# Shaping a nanobody against an Enterococcus DtxR-type protein

The starting design is a 122-residue nanobody that sits against a largely helical surface of its target, an HTH dtxR-type domain-containing protein from Enterococcus.

Target sequence: MGTFSAEKEEYLKLISHYQNQNGIARTGHLAKKLSITKSSVTEMLQKLSKENFVKYVPYQGVYLTEKGVRYITYLNKKQMLLSCFLENSLKCSEEEMEGILDELEHIQNEVFFDKLEQYLKEV

Starting nanobody: QVQLVESGGGLVQAGASLRLSCAASGSTDTDGIDEMGWYRQAPGKQRELVAAILTDIGMTNYADSVKGRFTISRDRAKNMVYLQMNSLKPEDTAVYYCNFNSTKGRDVETSWGQGTQVTVSS

The predicted pose of the binder on its target:
């Protein structure tokens, strides 16, 4: 995977959320939550399936593969690193953090997160 | 390679408390900040995250269903991670698994324990 987009990450996060809530993510729920058409959802799920992040099960929905679960683990770590930095280093309030996290969570440059990780390990 | 051994499971009544322990051994000293966590799997359900901790910095994350009732903590000197489970409900009945995630960039290597059964009777 050379380049990853915020859109792909949002799909994987939402699929993970529905899967964790006792089920399989259904295309109708994804379309509603993302405010897009079911055909657009299907197109992205096919792309993610081709990349082996999800399995699309006809008449059932979609769930994460092991590769998808590993990527969600990575995304969760990014959010935890950002939360730690914002709360403990920058002293952001809970309210301030929500807005900032929304803006920062999709940074694709891994050097930023590598440096953030090293910084936090040392403080 | 990391080996994980869980303990502390059992049968309790609703409202009781349990403390799960997970001992990690092997190659736990990595370049990055590692994650340890607790997952659970009830019959007929997918394995789900309960709580996670970034071991070097102590940052935690909880499933909504357990916030305020469960606490993950660590003892870095002993390579132990704990899950304190208070106000247990029948819905918490599951096999609880400890895991260890070693992350470098986007690459994640995951190790799992064998699991420990928690049963909460009404």

The binder's CDR2 lays Leu54, Ile57 and Met59 on a mostly nonpolar patch around target Met80, Leu81 and Cys84, while its Asp56 forms a salt bridge with target Lys121. The CDR1 backbone hydrogen-bonds to target Lys77, Glu117 and Lys121. CDR3 covers target Arg70, Thr73, Tyr74 and Lys77, and its Arg106 pairs with target Glu110.

All structures and outcomes here are computed: a prediction, not an assay, decides each verdict. Numbering runs sequentially along each chain, without an antibody scheme. Each trial makes replacements in the current lead, the best binder so far, and is compared with it.

## CDR2 and the surface around target Lys77 and Met80

Is tyrosine in place of Met59, with aspartate in place of Glu109, harmful or helpful to the complex?

Helpful, by prediction, and this design becomes the current lead. In CDR2, Met59 lies against target Met80, Ser83 and Cys84. Tyrosine stays on Ser83 and Cys84 and adds a hydrogen bond to target Glu87, so a ring with a polar tip plausibly suits the patch's edge. Binder position 109 makes no lasting contact either way, although its contribution cannot be separated out.

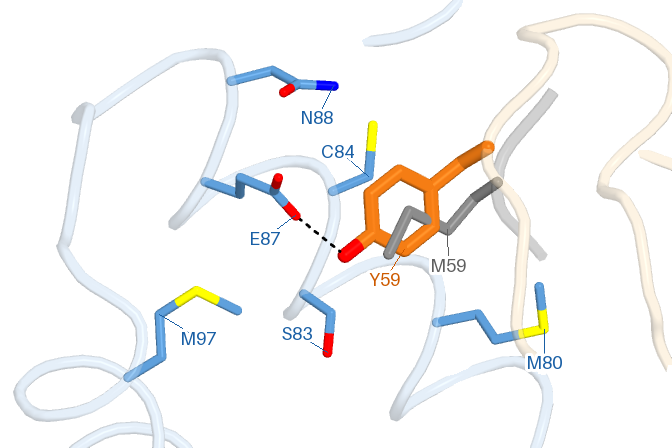
Tyrosine in place of Met59 near target Met80, Ser83, Cys84 and Glu87, with the old side chain gray, the new one orange and target residues blue. Here and below, any dashes link polar atoms that lie close in one sampled model; some don't hold up in repeat predictions, and the text doesn't count them.

Does serine in place of Tyr59, with phenylalanine in place of Gly105, make a better, worse or equivalent binder?

A far worse predicted binder. Serine trades the ring's packing and its bond to target Glu87 for a hydrogen bond to the backbone of target Met80. In CDR3, phenylalanine presses against target Glu110, which glycine only grazes. A bulky nonpolar ring may suit that acidic neighbor poorly, but either replacement could contribute.

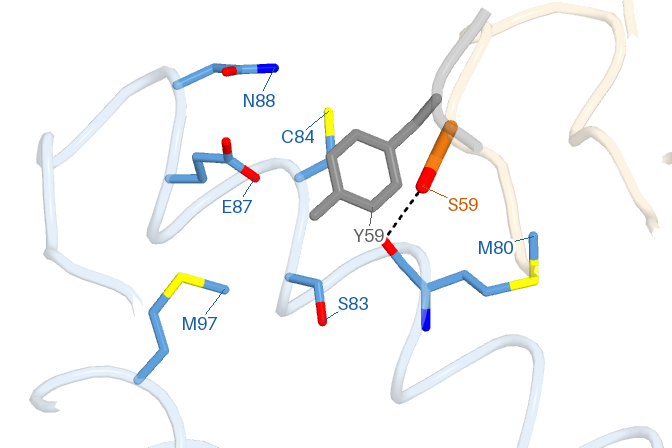
Serine in place of Tyr59, near target Met80, Cys84 and Glu87.

Is the interaction likely to be reinforced by methionine in place of Glu35 and isoleucine in place of Thr103?

Yes, it is predicted to be reinforced, and both replacements join the current lead. Glu35 in CDR1 has no stable partner, whereas methionine reaches target Thr73 and Lys77. Isoleucine keeps threonine's contact with Lys77, and binder Asn61 gains a hydrogen bond to target Asn76. Lysine has a long hydrocarbon stem, which the new nonpolar side chains may together cover better.

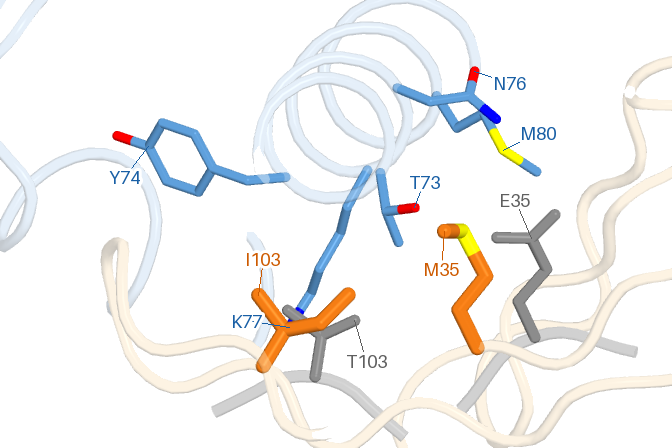
Isoleucine in place of Thr103 and methionine in place of Glu35, near target Thr73, Tyr74 and Lys77.

Do serine in place of Leu54, valine in place of Thr60 and threonine in place of Ile103 harm or help the complex?

They are predicted to harm it greatly. No reliable pose emerges, so the new contacts are unknown. In the current lead, Leu54 rests on target Met80 and Leu81, Ile103 rests on target Lys77, and Thr60 is peripheral. Making the leucine and isoleucine smaller and more polar probably removes useful packing.

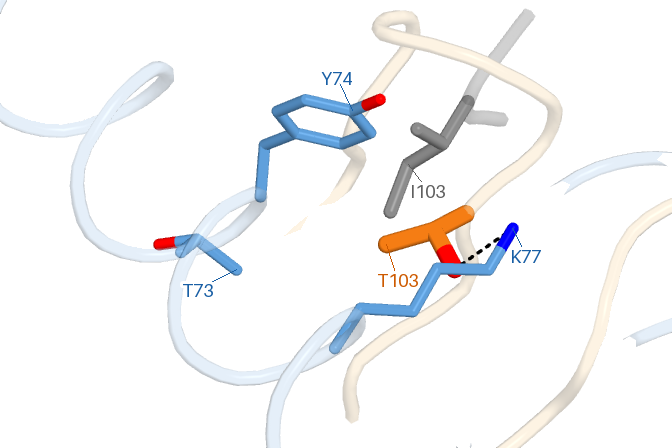
Threonine in place of Ile103, with target Thr73, Tyr74 and Lys77.

With tyrosine in place of Asp34, tryptophan in place of Thr60 and aspartate in place of Val108, is the binder better, worse or equivalent?

Far worse, as modelled. Tyrosine forfeits the salt bridge from CDR1 to target Lys77. In CDR3, valine fits against target Arg70, Thr73 and Tyr74, a surface that aspartate hardly reaches. Tryptophan, like threonine, only brushes target Met80. The lost charge pair and the lost packing are both plausible causes.

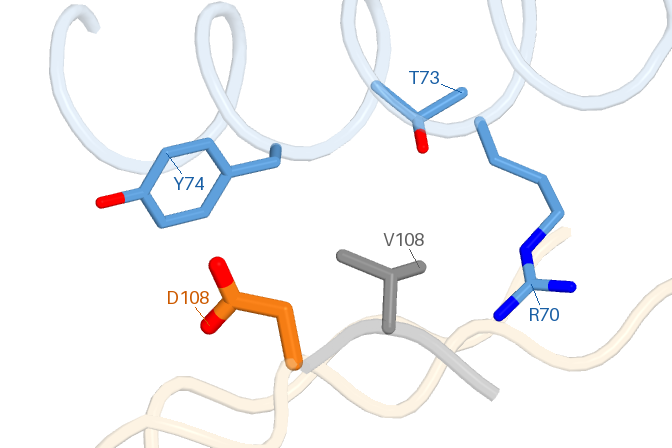
Aspartate in place of Val108, near target Arg70, Thr73 and Tyr74.

Are glutamine in place of Leu54 and arginine in place of Gly105 likely to reinforce the interaction?

No, they are expected to undermine it severely. Glutamine keeps leucine's contact with target Met80 but loses Leu81, and the binder shifts. Arginine reaches target Glu110 and forms a salt bridge with Asp114, yet this does not rescue the design. A polar amide may be a poor match for the nonpolar patch under CDR2.

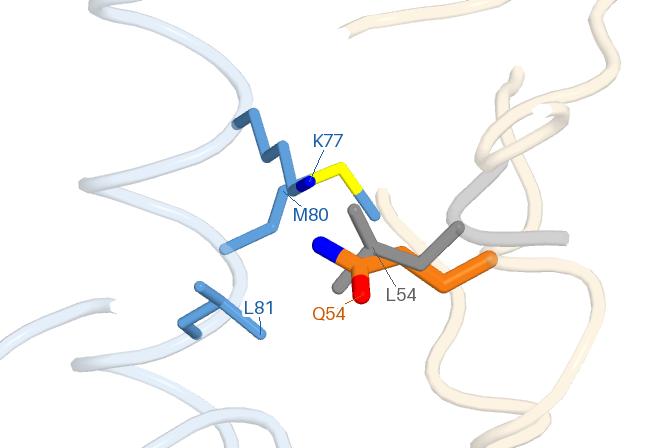
Glutamine in place of Leu54, near target Lys77, Met80 and Leu81.

Is valine in place of Ile53, with glutamate in place of Asp56, harmful or helpful?

Neither; the prediction is roughly neutral, and the current lead stays. Both CDR2 replacements preserve the local chemistry. Valine skims target Met80 as isoleucine does, and the longer acid retains the packing and salt bridge with target Lys121.

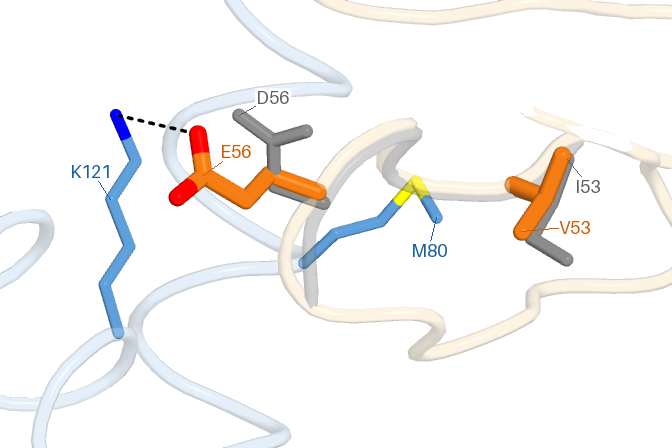
Glutamate in place of Asp56 and valine in place of Ile53, with target Met80 and Lys121.

How does the binder compare with valine in place of Ala52 and histidine in place of Asn101?

It is computed to be equivalent, so neither replacement is kept. Position 52 in CDR2 still meets target Met80, and position 101 in CDR3 still meets target Thr73, so the added bulk finds no new partner. Elsewhere, binder Lys45 gains contact with target Asn22, while binder Asn61 loses its bond to target Asn76.

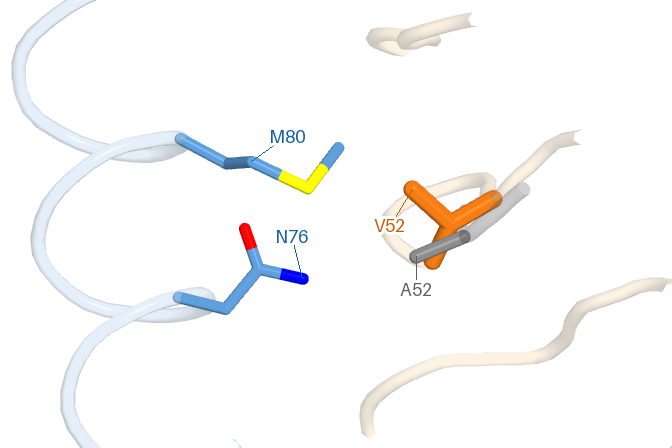
Valine in place of Ala52, near target Asn76 and Met80.

## CDR3 along target Arg70 to Lys77, with CDR2 alongside

Is the interaction likely to be strengthened by leucine in place of Tyr59, proline in place of Asn101 and glutamine in place of Gly105?

No, it is predicted to be much weaker. Leucine touches target Met80 and Cys84 but gives up Ser83 and the bond to Glu87. Glutamine finds no steady partner, and binder Val108 loses target Tyr74. Proline stays on target Thr73, but restricting the backbone while also removing a flexible glycine may reshape CDR3.

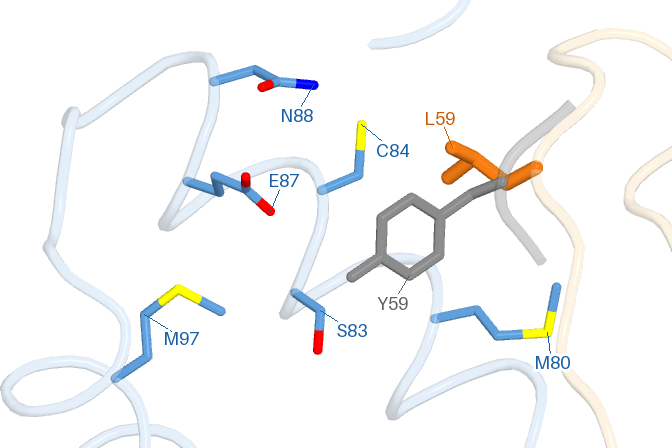
Leucine in place of Tyr59, near target Met80, Ser83, Cys84 and Glu87.

Are arginine in place of Ile103 and isoleucine in place of Thr110 harmful or helpful to the complex?

Harmful, in the prediction. Arginine keeps the contact with target Lys77, adds Phe113 and forms salt bridges with target Glu110, Asp114 and Glu117. Isoleucine settles on target Arg70 and Thr73, where threonine makes little contact. These gains do not explain the outcome, although the cost of stripping water from charged groups may outweigh them.

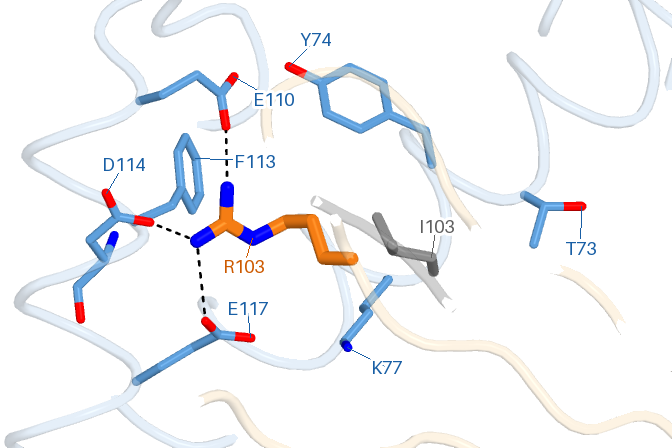
Arginine in place of Ile103, with target Lys77, Glu110, Phe113, Asp114 and Glu117.

Do proline in place of Asn101, valine in place of Ile103 and aspartate in place of Gly105 give a better, worse or equivalent binder?

A much worse one, as computed. Proline and valine retain the contacts with target Thr73 and Lys77 respectively, and aspartate only grazes target Tyr74. Losses appear elsewhere, between binder Val108 and target Tyr74 and even between binder Tyr59 and target Met80. An altered CDR3 backbone may disturb how the nanobody sits.

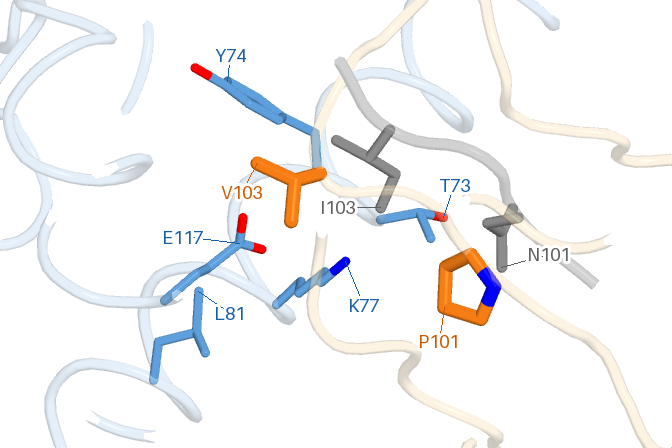
Valine in place of Ile103 and proline in place of Asn101, near target Thr73, Tyr74 and Lys77.

Are isoleucine in place of Asn61, glycine in place of Ile103 and alanine in place of Val108 likely to reinforce the interaction?

No, the prediction has it undermined. Isoleucine stays on target Met80 but cannot make asparagine's hydrogen bond to target Asn76. Glycine and alanine give up their predecessors' packing, leaving only backbone hydrogen bonds to target Lys77 and Arg70. This helical face seems to reward coverage by side chains.

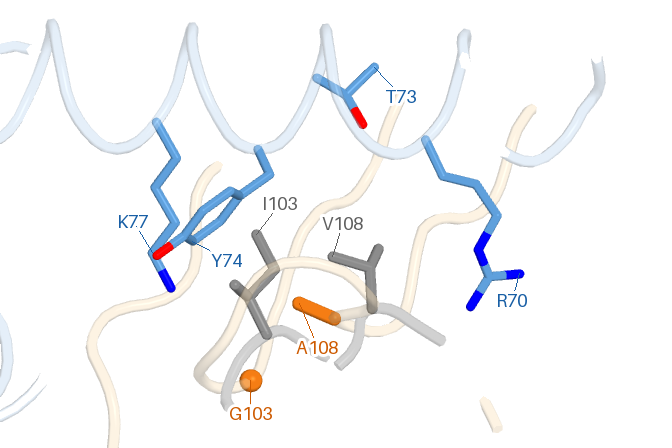
Alanine in place of Val108 and glycine in place of Ile103, near target Arg70, Thr73, Tyr74 and Lys77.

Does serine in place of Tyr59, with asparagine in place of Gly105, harm or help the complex?

Neither, by prediction, and the current lead is retained. Serine loses the bond to target Glu87 but bonds to the backbone of Met80 and touches Cys84. Asparagine adds packing and a hydrogen bond to target Glu110, which may compensate. Tyrosine is therefore not indispensable. The earlier serine trial may have suffered from its phenylalanine, though it also began from a different lead.

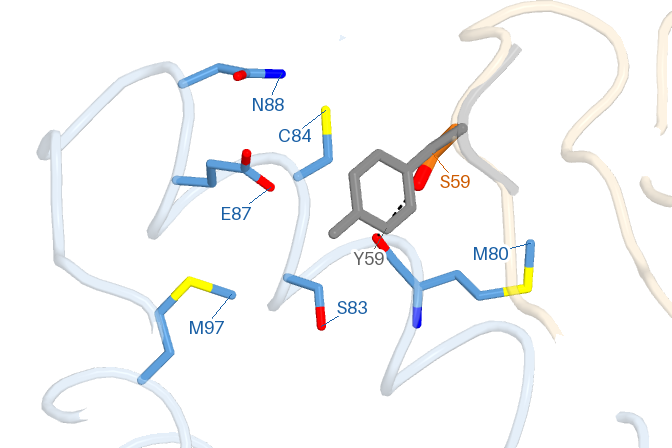
Serine in place of Tyr59, with target Met80, Ser83, Cys84 and Glu87.

## CDR3 around target Tyr74, and the neighboring loops

With asparagine in place of Asp34, leucine in place of Met35 and proline in place of Arg106, is the binder better, worse or equivalent?

Equivalent, as modelled, and nothing is carried forward. Asparagine loses the salt bridge to target Lys77, while position 35 moves from target Thr73 and Lys77 to Met80. Proline gives up arginine's links to target Tyr71, Gln108 and Glu110, resting on Met1 and Tyr74. The lost salt bridges either matter little or are offset by new packing.

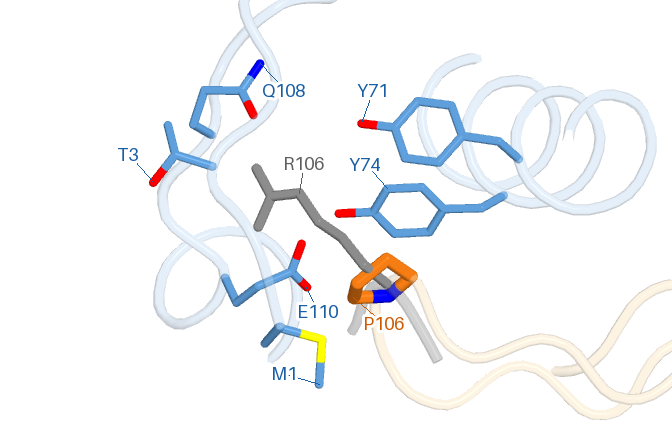
Proline in place of Arg106, with target Met1, Tyr71, Tyr74, Gln108 and Glu110.

Is the interaction likely to be reinforced by glutamate in place of Asp56, proline in place of Arg106 and tryptophan in place of Thr110?

Yes, reinforcement is predicted, and all three enter the current lead. Glutamate keeps the salt bridge to target Lys121. Proline sheds arginine's polar bonds but stays against target Tyr71 and Tyr74. Where threonine scarcely reaches target Arg70, tryptophan's broad ring spreads over Glu66, Val69 and Arg70. That added surface is a plausible cause, since the other replacements each appear in a neutral trial, but no variant isolates it.

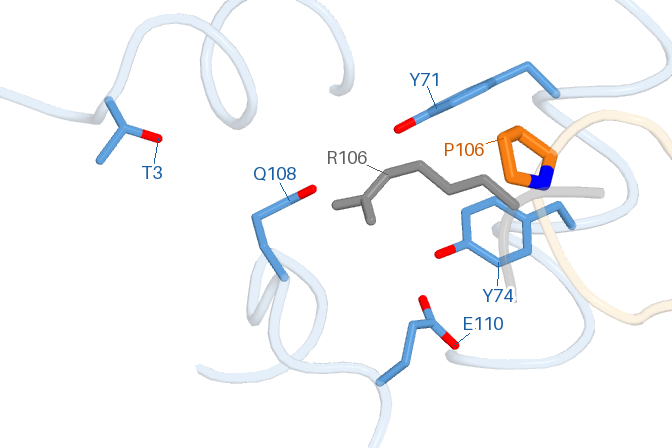
Proline in place of Arg106, with target Tyr71, Tyr74, Gln108 and Glu110.

Are glutamate in place of Ile103 and glutamine in place of Gly105 harmful or helpful?

Very harmful, as computed. Isoleucine's packing against target Tyr74 and Lys77 gives way to a backbone hydrogen bond to Lys77. Glutamate forms no salt bridge with that lysine, and binder Asp34 loses its own. Glutamine bonds to target Glu110, apparently without making up for the lost nonpolar cover.

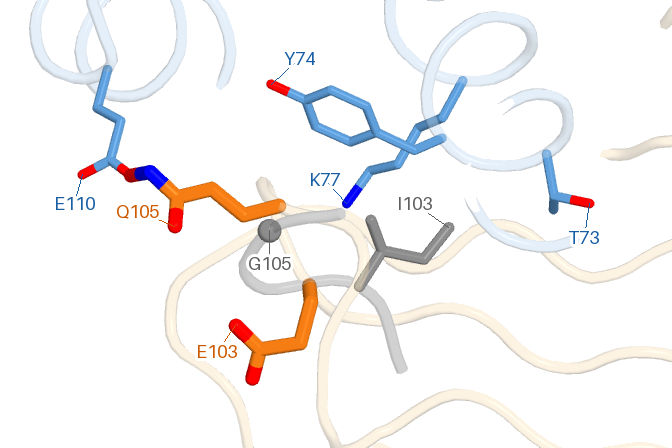
Glutamate in place of Ile103 and glutamine in place of Gly105, near target Tyr74, Lys77 and Glu110.

## The surface around target Cys84 and Glu87

Does valine in place of Tyr59, with tyrosine in place of Val108, make a better, worse or equivalent binder?

A worse predicted binder. Valine at 59 keeps target Met80 and Cys84 but falls short of Ser83 and Glu87. Tyrosine at 108 touches only target Arg70, losing Thr73 and Tyr74, perhaps because the ring cannot sit where the compact valine does.

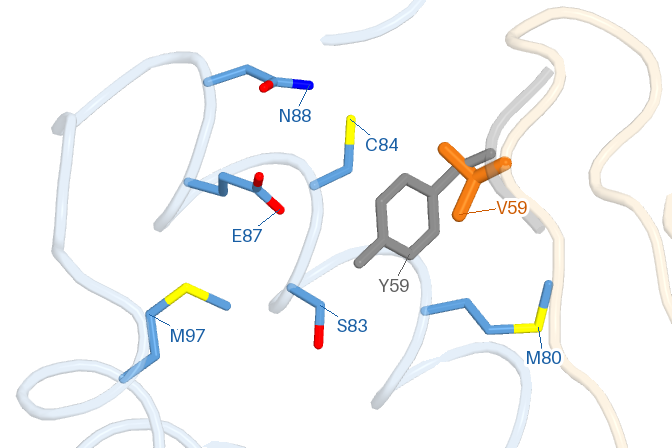
Valine in place of Tyr59, near target Met80, Ser83, Cys84 and Glu87.

Are lysine in place of Met35 and arginine in place of Leu54 likely to reinforce the interaction?

No, they are expected to weaken it greatly, and the nanobody adopts a different pose. Position 35 leaves target Lys77, and position 54 moves from target Met80 and Leu81 to Ser83 and Cys84. Both new side chains form salt bridges with target Glu87, suggesting that their charges fit the original surface poorly.

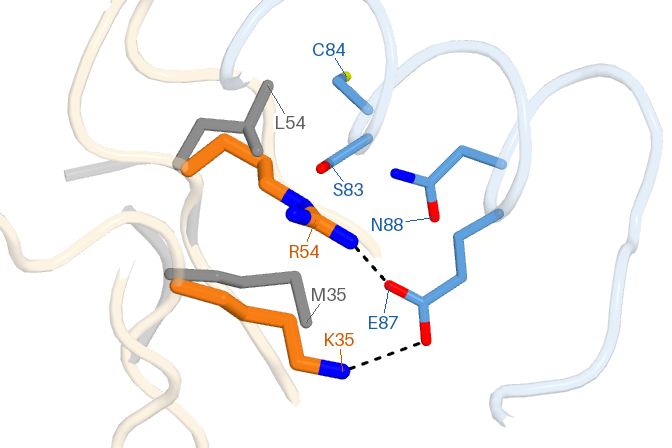
Arginine in place of Leu54 and lysine in place of Met35, with the old binder laid onto the new pose near target Ser83, Cys84 and Glu87.

## The whole interface

The best design overall carries Met35, Glu56, Tyr59, Ile103, Pro106, Asp109 and Trp110. It is predicted to be far better than the start, and its interface is modelled with confidence.

Final nanobody: QVQLVESGGGLVQAGASLRLSCAASGSTDTDGIDMMGWYRQAPGKQRELVAAILTEIGYTNYADSVKGRFTISRDRAKNMVYLQMNSLKPEDTAVYYCNFNSIKGPDVDWSWGQGTQVTVSS

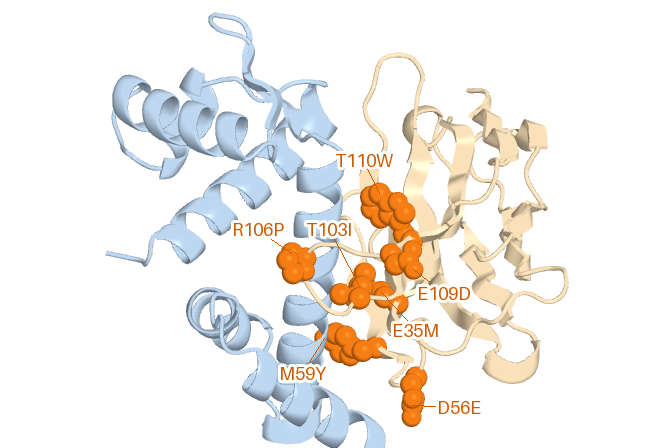
The final complex, with the target pale blue, the binder pale orange and side chains that differ from the start as orange spheres.

What does this target want from a binder? Because replacements always come in groups, each preference is an inference. In CDR2, the predictions favor nonpolar Leu54 on target Met80 and Leu81, with either acid at 56 facing target Lys121. They also favor Tyr59 reaching target Glu87, though serine there is tolerated alongside binder Asn105.

From target Glu66 to Lys77, the predictions favor nonpolar side chains of fitting size: binder Met35 and Ile103 against the lysine, compact Val108 among target Arg70, Thr73 and Tyr74, and broad Trp110 over target Glu66, Val69 and Arg70. Binder position 106 accepts proline as well as arginine.

The predictions disfavor designs with polar or charged residues at binder position 54, charge or reduced bulk at 103, or proline at 101. Glycine is the safest choice at 105, where only asparagine appears in a design that holds level. Extra salt bridges are no dependable gain, and the favored designs preserve their nonpolar packing and extend it along the helical face.